# Reading a minibinder interface, one side chain at a time

An arginine on a helix of the bacterial pyridoxal phosphate homeostasis protein offers a binder two kinds of grip: a charged tip for salt bridges and a long stem to pack against. Nearby lie alanines, a methionine and an acidic loop ending in proline. This patch is the target of an 87-residue minibinder.

Target sequence: MSETPSETETLPAAVAPQAGAPQAGATGGAAPVGVADVAAGLAEVRAGIRRAAEDCERAPGDVHLIAVSKTVPADAILPALEAGQRLFGENYVQESKAKWPDLKARYPDVELHLVGPLQSNKAREAVELFDVIHSLDRLSLAAALAKEIARSGRNPTLLIQVNTGDEPQKGGISPAQLDTLLAECRDTHGLAINGLMCIPPAEDPPSAHFALLARIARTHNLPILSMGMSADYPAAIQMGATHVRVGTAIFGARARKD

Starting binder: MSEEEERERQYREDQREFRRMGRVLRRQARELKRERDESGDEDYYNEQLERLLRVWEKLRDEFKDGGFNPDELFEFFIEFLRSDYYG

That arginine is the target's Arg215, and the binder's first and second helices both reach it. Each candidate below makes one substitution in the running best, which is initially the starting binder. Every structure and verdict comes from computation, with nothing measured in a lab.

## 1. Phenylalanine in place of Leu25

Leu25, on the binder's first helix, rests against the target's Ser207 and Ala208. Is phenylalanine here expected to increase affinity?

Prediction: No, a large decrease is expected. The binder no longer settles into a reliable pose, probably because the ring is too bulky to fit so close to the target helix.

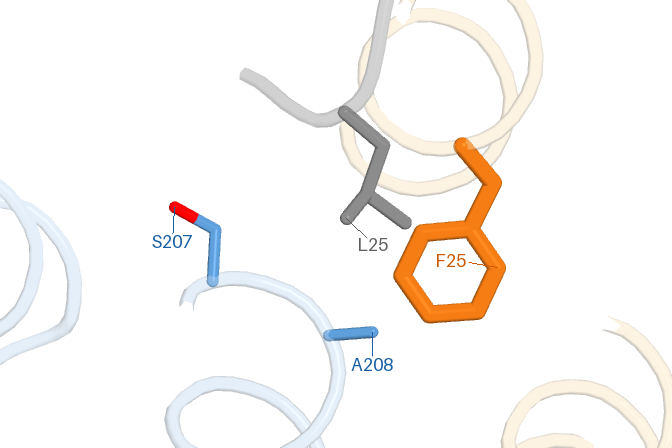
Phenylalanine (orange) in place of Leu25 (gray), with the target's Ser207 and Ala208 in blue. The close-ups each come from a single predicted structure, whose polar contacts are dashed; the text follows the consensus of the predictions, so the two can differ.

## 2. Glutamate in place of Gly66

Gly66, on the binder's second helix, only grazes the target's Arg215. With glutamate here, how well does the binder bind?

Prediction: Probably less well than before. Despite the nearby positive charge, the glutamate finds no lasting partner on the target. The contacts do not explain the decline.

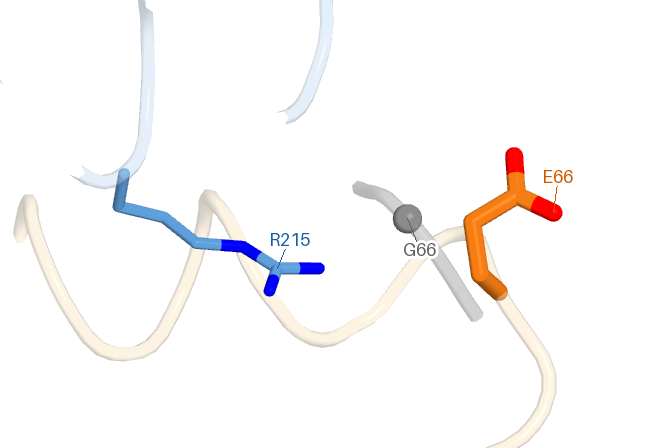
Glutamate in place of Gly66, with the target's Arg215.

## 3. Methionine in place of Gln28

On the first helix, the binder's Gln28 lies against the target's Pro205 and hydrogen bonds to the backbone of Ser207. Is methionine here bad news for binding?

Prediction: Yes, very bad news in the model, which cannot place the binder with confidence. Methionine has similar reach but no amide, so losing the hydrogen bond is a likely cause.

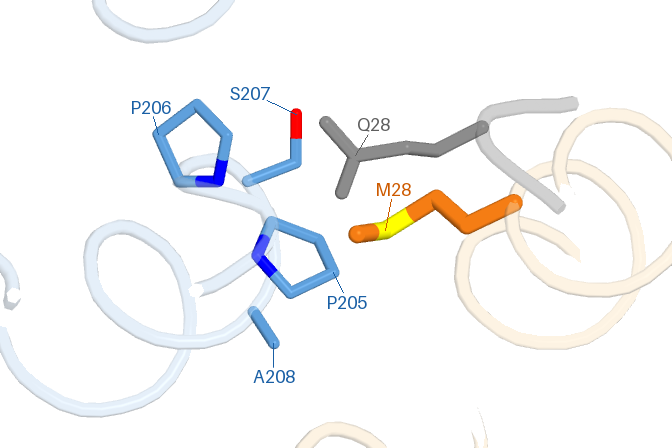
Methionine in place of Gln28, with the target's Pro205 through Ala208.

## 4. Lysine in place of Gln28

The binder's Gln28 still spans the target's Pro205 and the Ser207 backbone. What is the expected outcome of lysine here?

Prediction: Probably much diminished binding. Again no dependable pose emerges. Polarity alone seems insufficient: lysine can donate hydrogen bonds but cannot accept them, and it brings a charge where glutamine is neutral.

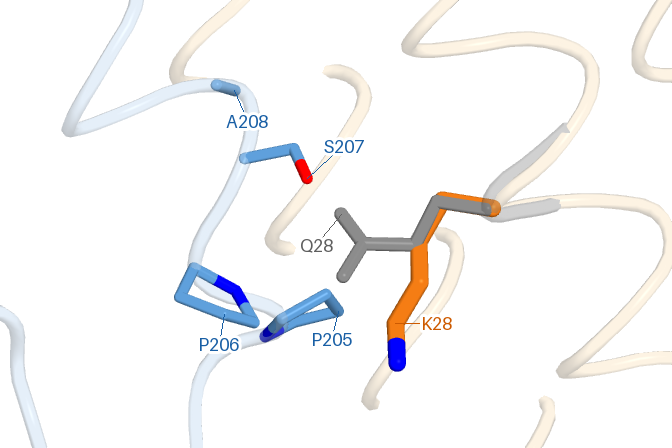
Lysine in place of Gln28, overlaid on the earlier design's pose, with the target's Pro205 through Ala208.

## 5. Valine in place of Leu25

The binder's Leu25 meets the target's Ser207 and Ala208. Is valine, one carbon smaller, expected to increase affinity?

Prediction: Yes, a large increase is expected. Valine keeps both contacts, while the binder's Gln28 gains a hydrogen bond to the target's Ser207 side chain and the binder's Leu52 reaches the target's Ala208. A shorter side chain plausibly lets its neighbors sit closer. This candidate becomes the running best, carrying Val25 forward.

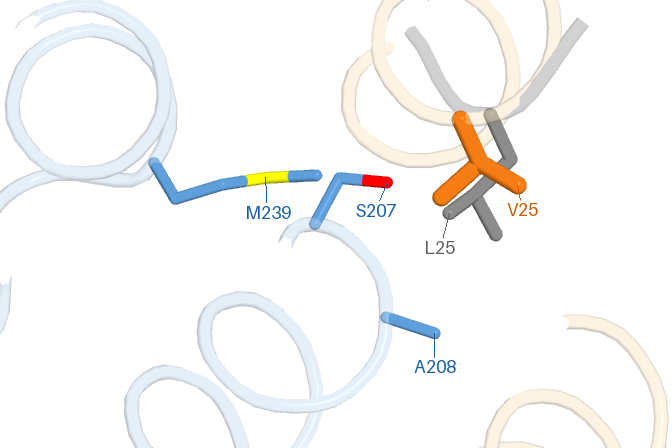
Valine in place of Leu25, with the target's Ser207, Ala208 and Met239.

## 6. Valine in place of Met21

In the running best, Met21 stretches from the first helix to the target's Ala211, Arg215 and Met239. With valine here, how well does the binder bind?

Prediction: Probably far less well. Valine reaches only Ala211. The binder's Val25 and Gln28 also stop packing against the target's Ser207, and the binder's Arg27 loses its hydrogen bond to the target's Gln238. Methionine's length appears to help seat the whole helix.

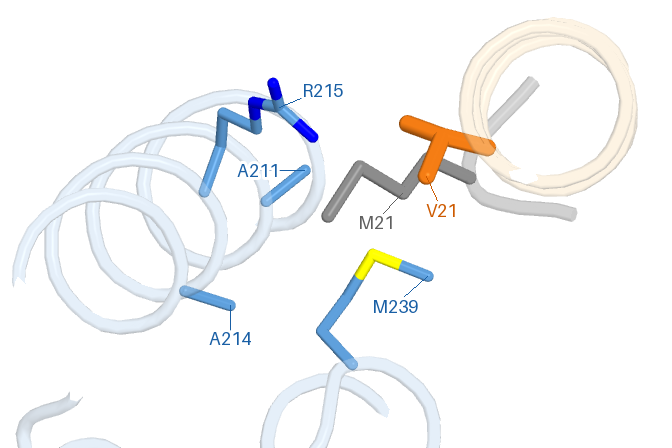
Valine in place of Met21, with the target's Ala211, Arg215 and Met239.

## 7. Histidine in place of Val24

Val24, on the binder's first helix, nestles against the target's Gln238 and Met239. Would histidine be bad news for binding?

Prediction: Yes, predicted binding falls sharply. Histidine keeps both contacts and even adds a hydrogen bond to Gln238, so the contacts leave this unexplained. Burying a larger, polar ring may cost more than the bond repays.

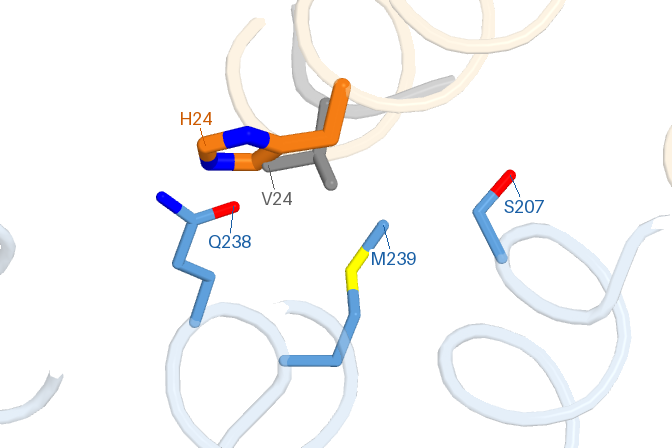
Histidine in place of Val24, with the target's Ser207, Gln238 and Met239.

## 8. Glutamine in place of Glu13

Early in the first helix, the binder's Glu13 forms a salt bridge with the target's Arg218. What outcome is expected from neutral glutamine?

Prediction: Probably unchanged binding. Glutamine only brushes Arg218, but the binder's Asp14 and Glu17 still pair with that arginine, which may make the lost bridge dispensable. The running best keeps Glu13.

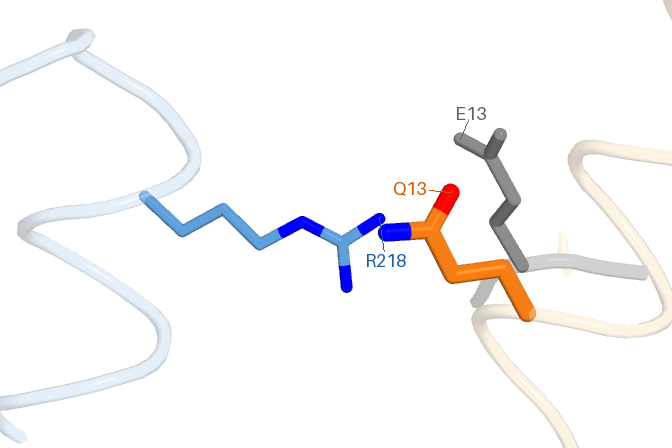
Glutamine in place of Glu13, with the target's Arg218.

## 9. Asparagine in place of Gln28

The binder's Gln28 now touches the target's Pro205 and Ser207, hydrogen bonding to both the serine's backbone and its side chain. Is asparagine expected to increase affinity?

Prediction: No, a steep drop is expected. Asparagine makes only glancing contact with either residue. It carries the same amide on a shorter stem, which suggests that reach matters here as well as chemistry.

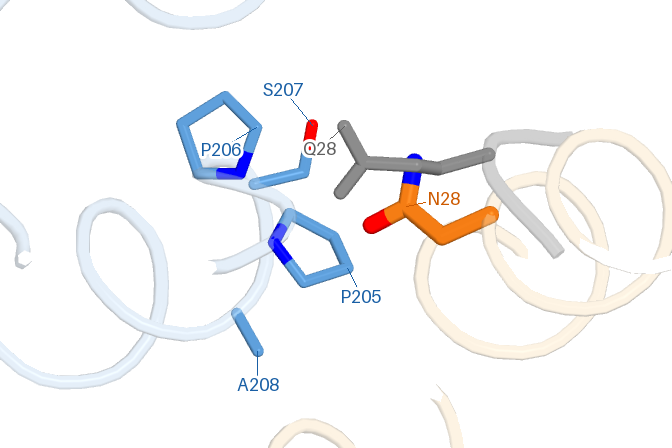
Asparagine in place of Gln28, with the target's Pro205 through Ala208.

## 10. Tyrosine in place of Val55

Val55, on the binder's second helix, sits against the target's Ala208 and His209. How well does the binder bind with tyrosine here?

Prediction: Probably less well than before. Tyrosine keeps His209 but trades Ala208 for the target's Gly165, touching it and hydrogen bonding to its backbone. The binder's Leu52 loses the target's Ala208, and the binder's Lys58 loses the target's Thr164 and Leu212. The ring seems to gain its contacts at its neighbors' expense.

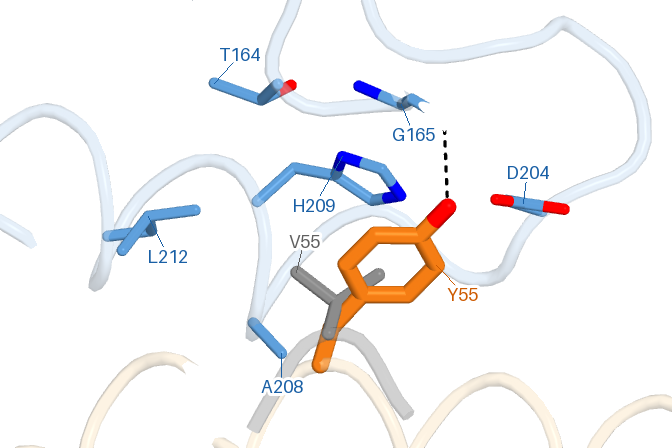
Tyrosine in place of Val55, with the target's Thr164, Gly165, Ala208, His209 and Leu212.

## 11. Asparagine in place of Val25

The binder's Val25 covers the target's Ser207 and Ala208. Is asparagine, similar in size but polar, bad news for binding?

Prediction: Yes, it is expected to be bad news. Asparagine retains both contacts and adds hydrogen bonds to Ser207 and the Ala208 backbone. These may not repay the cost of stripping water from an amide in a snug space.

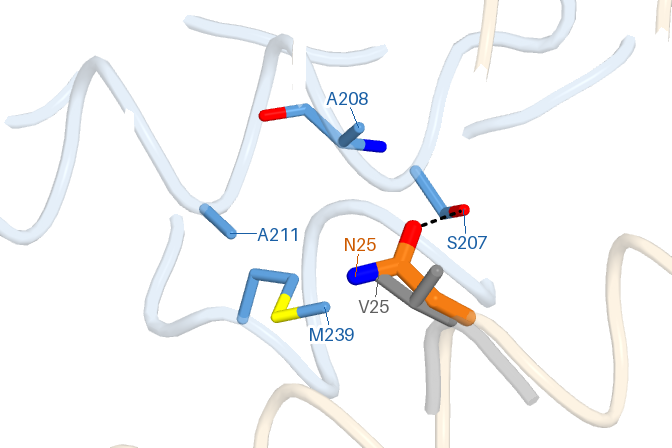
Asparagine in place of Val25, with the target's Ser207, Ala208, Ala211 and Met239.

## 12. Isoleucine in place of Met21

The binder's Met21 contacts the target's Ala211, Arg215 and Met239. What is the expected outcome of isoleucine, which is comparably sized but branched?

Prediction: Probably diminished binding. Isoleucine holds only Ala211. The binder's Val55 picks up the target's Leu212, but the binder's Val24 and Arg27 lose the target's Gln238, and its Val25 slips off the target's Ser207. Hydrophobic bulk apparently cannot replace a long, flexible chain.

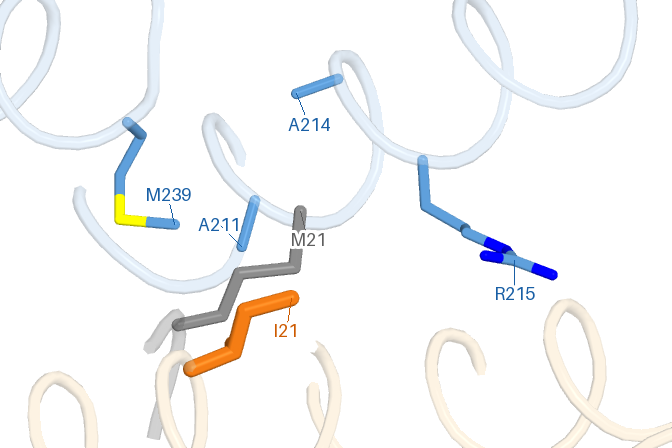
Isoleucine in place of Met21, with the target's Ala211, Arg215 and Met239.

## 13. Valine in place of Leu59

Leu59, on the binder's second helix, presses against the target's Ala211, Leu212 and Arg215. Is valine expected to increase affinity?

Prediction: Yes, an increase is expected. Valine keeps Ala211 and Leu212 but gives up Arg215. The binder's Leu52 also loses the target's Ala208, and the binder's Lys58 its hydrogen bond to the target's Thr164 backbone. These losses do not explain the gain, though a smaller side chain may ease crowding. Val59 joins Val25 in the running best.

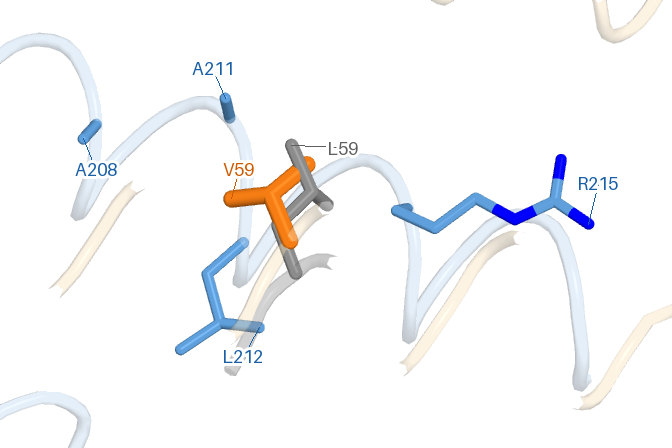
Valine in place of Leu59, with the target's Ala208, Ala211, Leu212 and Arg215.

## 14. Methionine in place of Gln28, alongside Val25 and Val59

The binder's Gln28 still lies against the target's Pro205 and hydrogen bonds to Ser207. How well does this version bind with methionine there?

Prediction: Probably far less well. As in the starting binder, the substitution leaves no trustworthy pose. The valines apparently cannot make up for the missing amide.

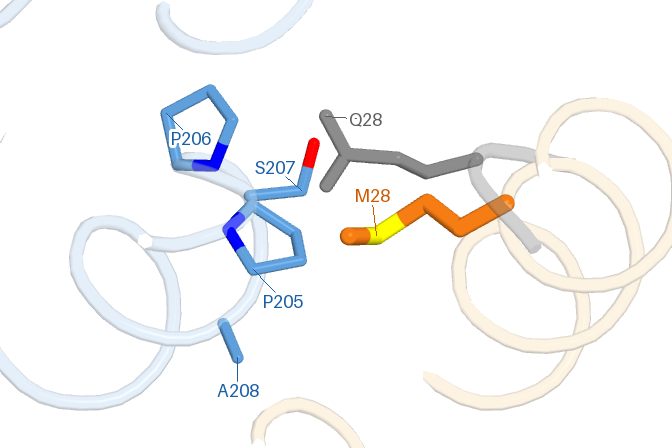
Methionine in place of Gln28, with the target's Pro205 through Ala208.

## 15. Valine in place of Met21, alongside Val25 and Val59

The binder's Met21 now touches the target's Ala211 and Met239. Is valine bad news for binding in this setting?

Prediction: Yes, weaker binding is predicted. This time valine keeps Met239 and loses Ala211. In either setting, it seems too short to bridge them.

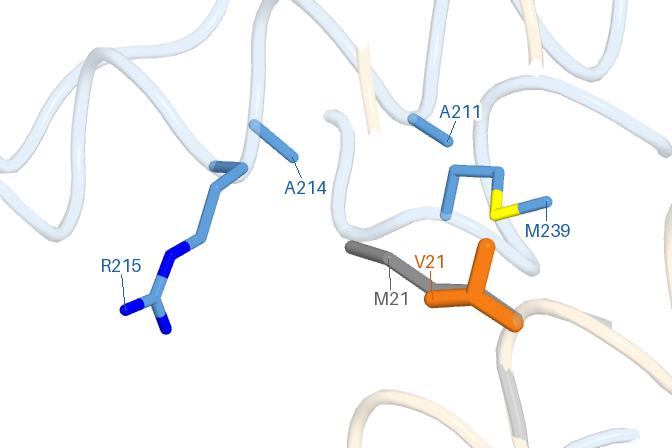
Valine in place of Met21, with the target's Ala211, Arg215 and Met239.

## 16. Tyrosine in place of Phe63

Phe63, on the binder's second helix, leans on the target's Arg215. What outcome is expected from tyrosine?

Prediction: Probably about the same binding. The ring still meets Arg215, although the binder's Glu62 loses touch with the target's Ile216. The added hydroxyl seems to offer little, and the running best keeps Phe63.

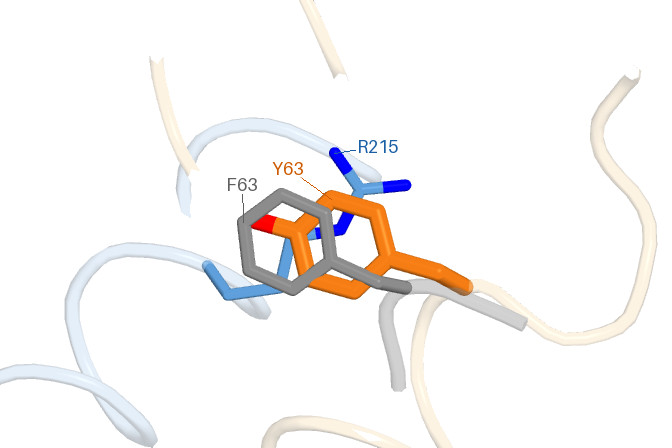
Tyrosine in place of Phe63, with the target's Arg215.

## What this target wants from a binder

The best design overall is candidate 13, with valine in place of both Leu25 and Leu59. Its predicted binding is far better than the starting binder's, and its interface is modelled with confidence.

Final binder: MSEEEERERQYREDQREFRRMGRVVRRQARELKRERDESGDEDYYNEQLERLLRVWEKVRDEFKDGGFNPDELFEFFIEFLRSDYYG

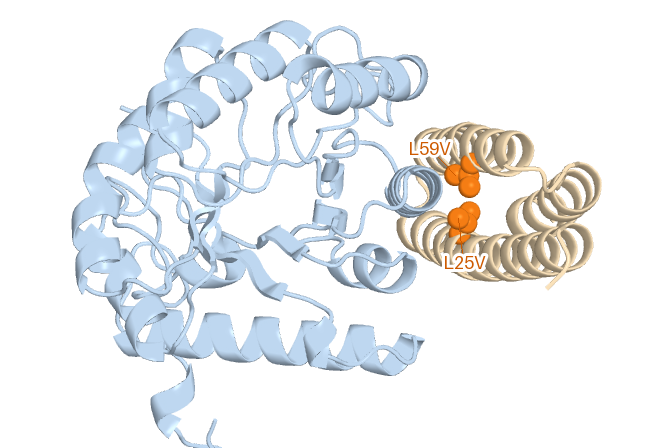
The final complex, with the target in pale blue, the binder in pale orange and the side chains that differ from the start as orange spheres.

The predictions favor glutamine at binder position 28, where its amide reaches the target's Ser207, and methionine at 21, bridging the target's Ala211 and Met239. Every replacement tried at these positions fares worse.

They also favor compact hydrophobic side chains at binder positions 24, 25, 55 and 59. Valine is the best residue tried at each, facing the target's helical surfaces from Ser207 to Leu212 and at Gln238 and Met239.

Around the target's Arg215 and Arg218, the predictions allow more freedom. The binder's Asp14 and Glu17 supply salt bridges, though neither is varied here. Position 13 tolerates neutral glutamine, and 63 takes phenylalanine or tyrosine.

The predictions argue against large rings at binder positions 24, 25 and 55, asparagine at 25, short branched chains at 21 and glutamate at 66. Above all they favor a close fit, since a new hydrogen bond does not rescue a side chain whose size or polarity suits its place poorly.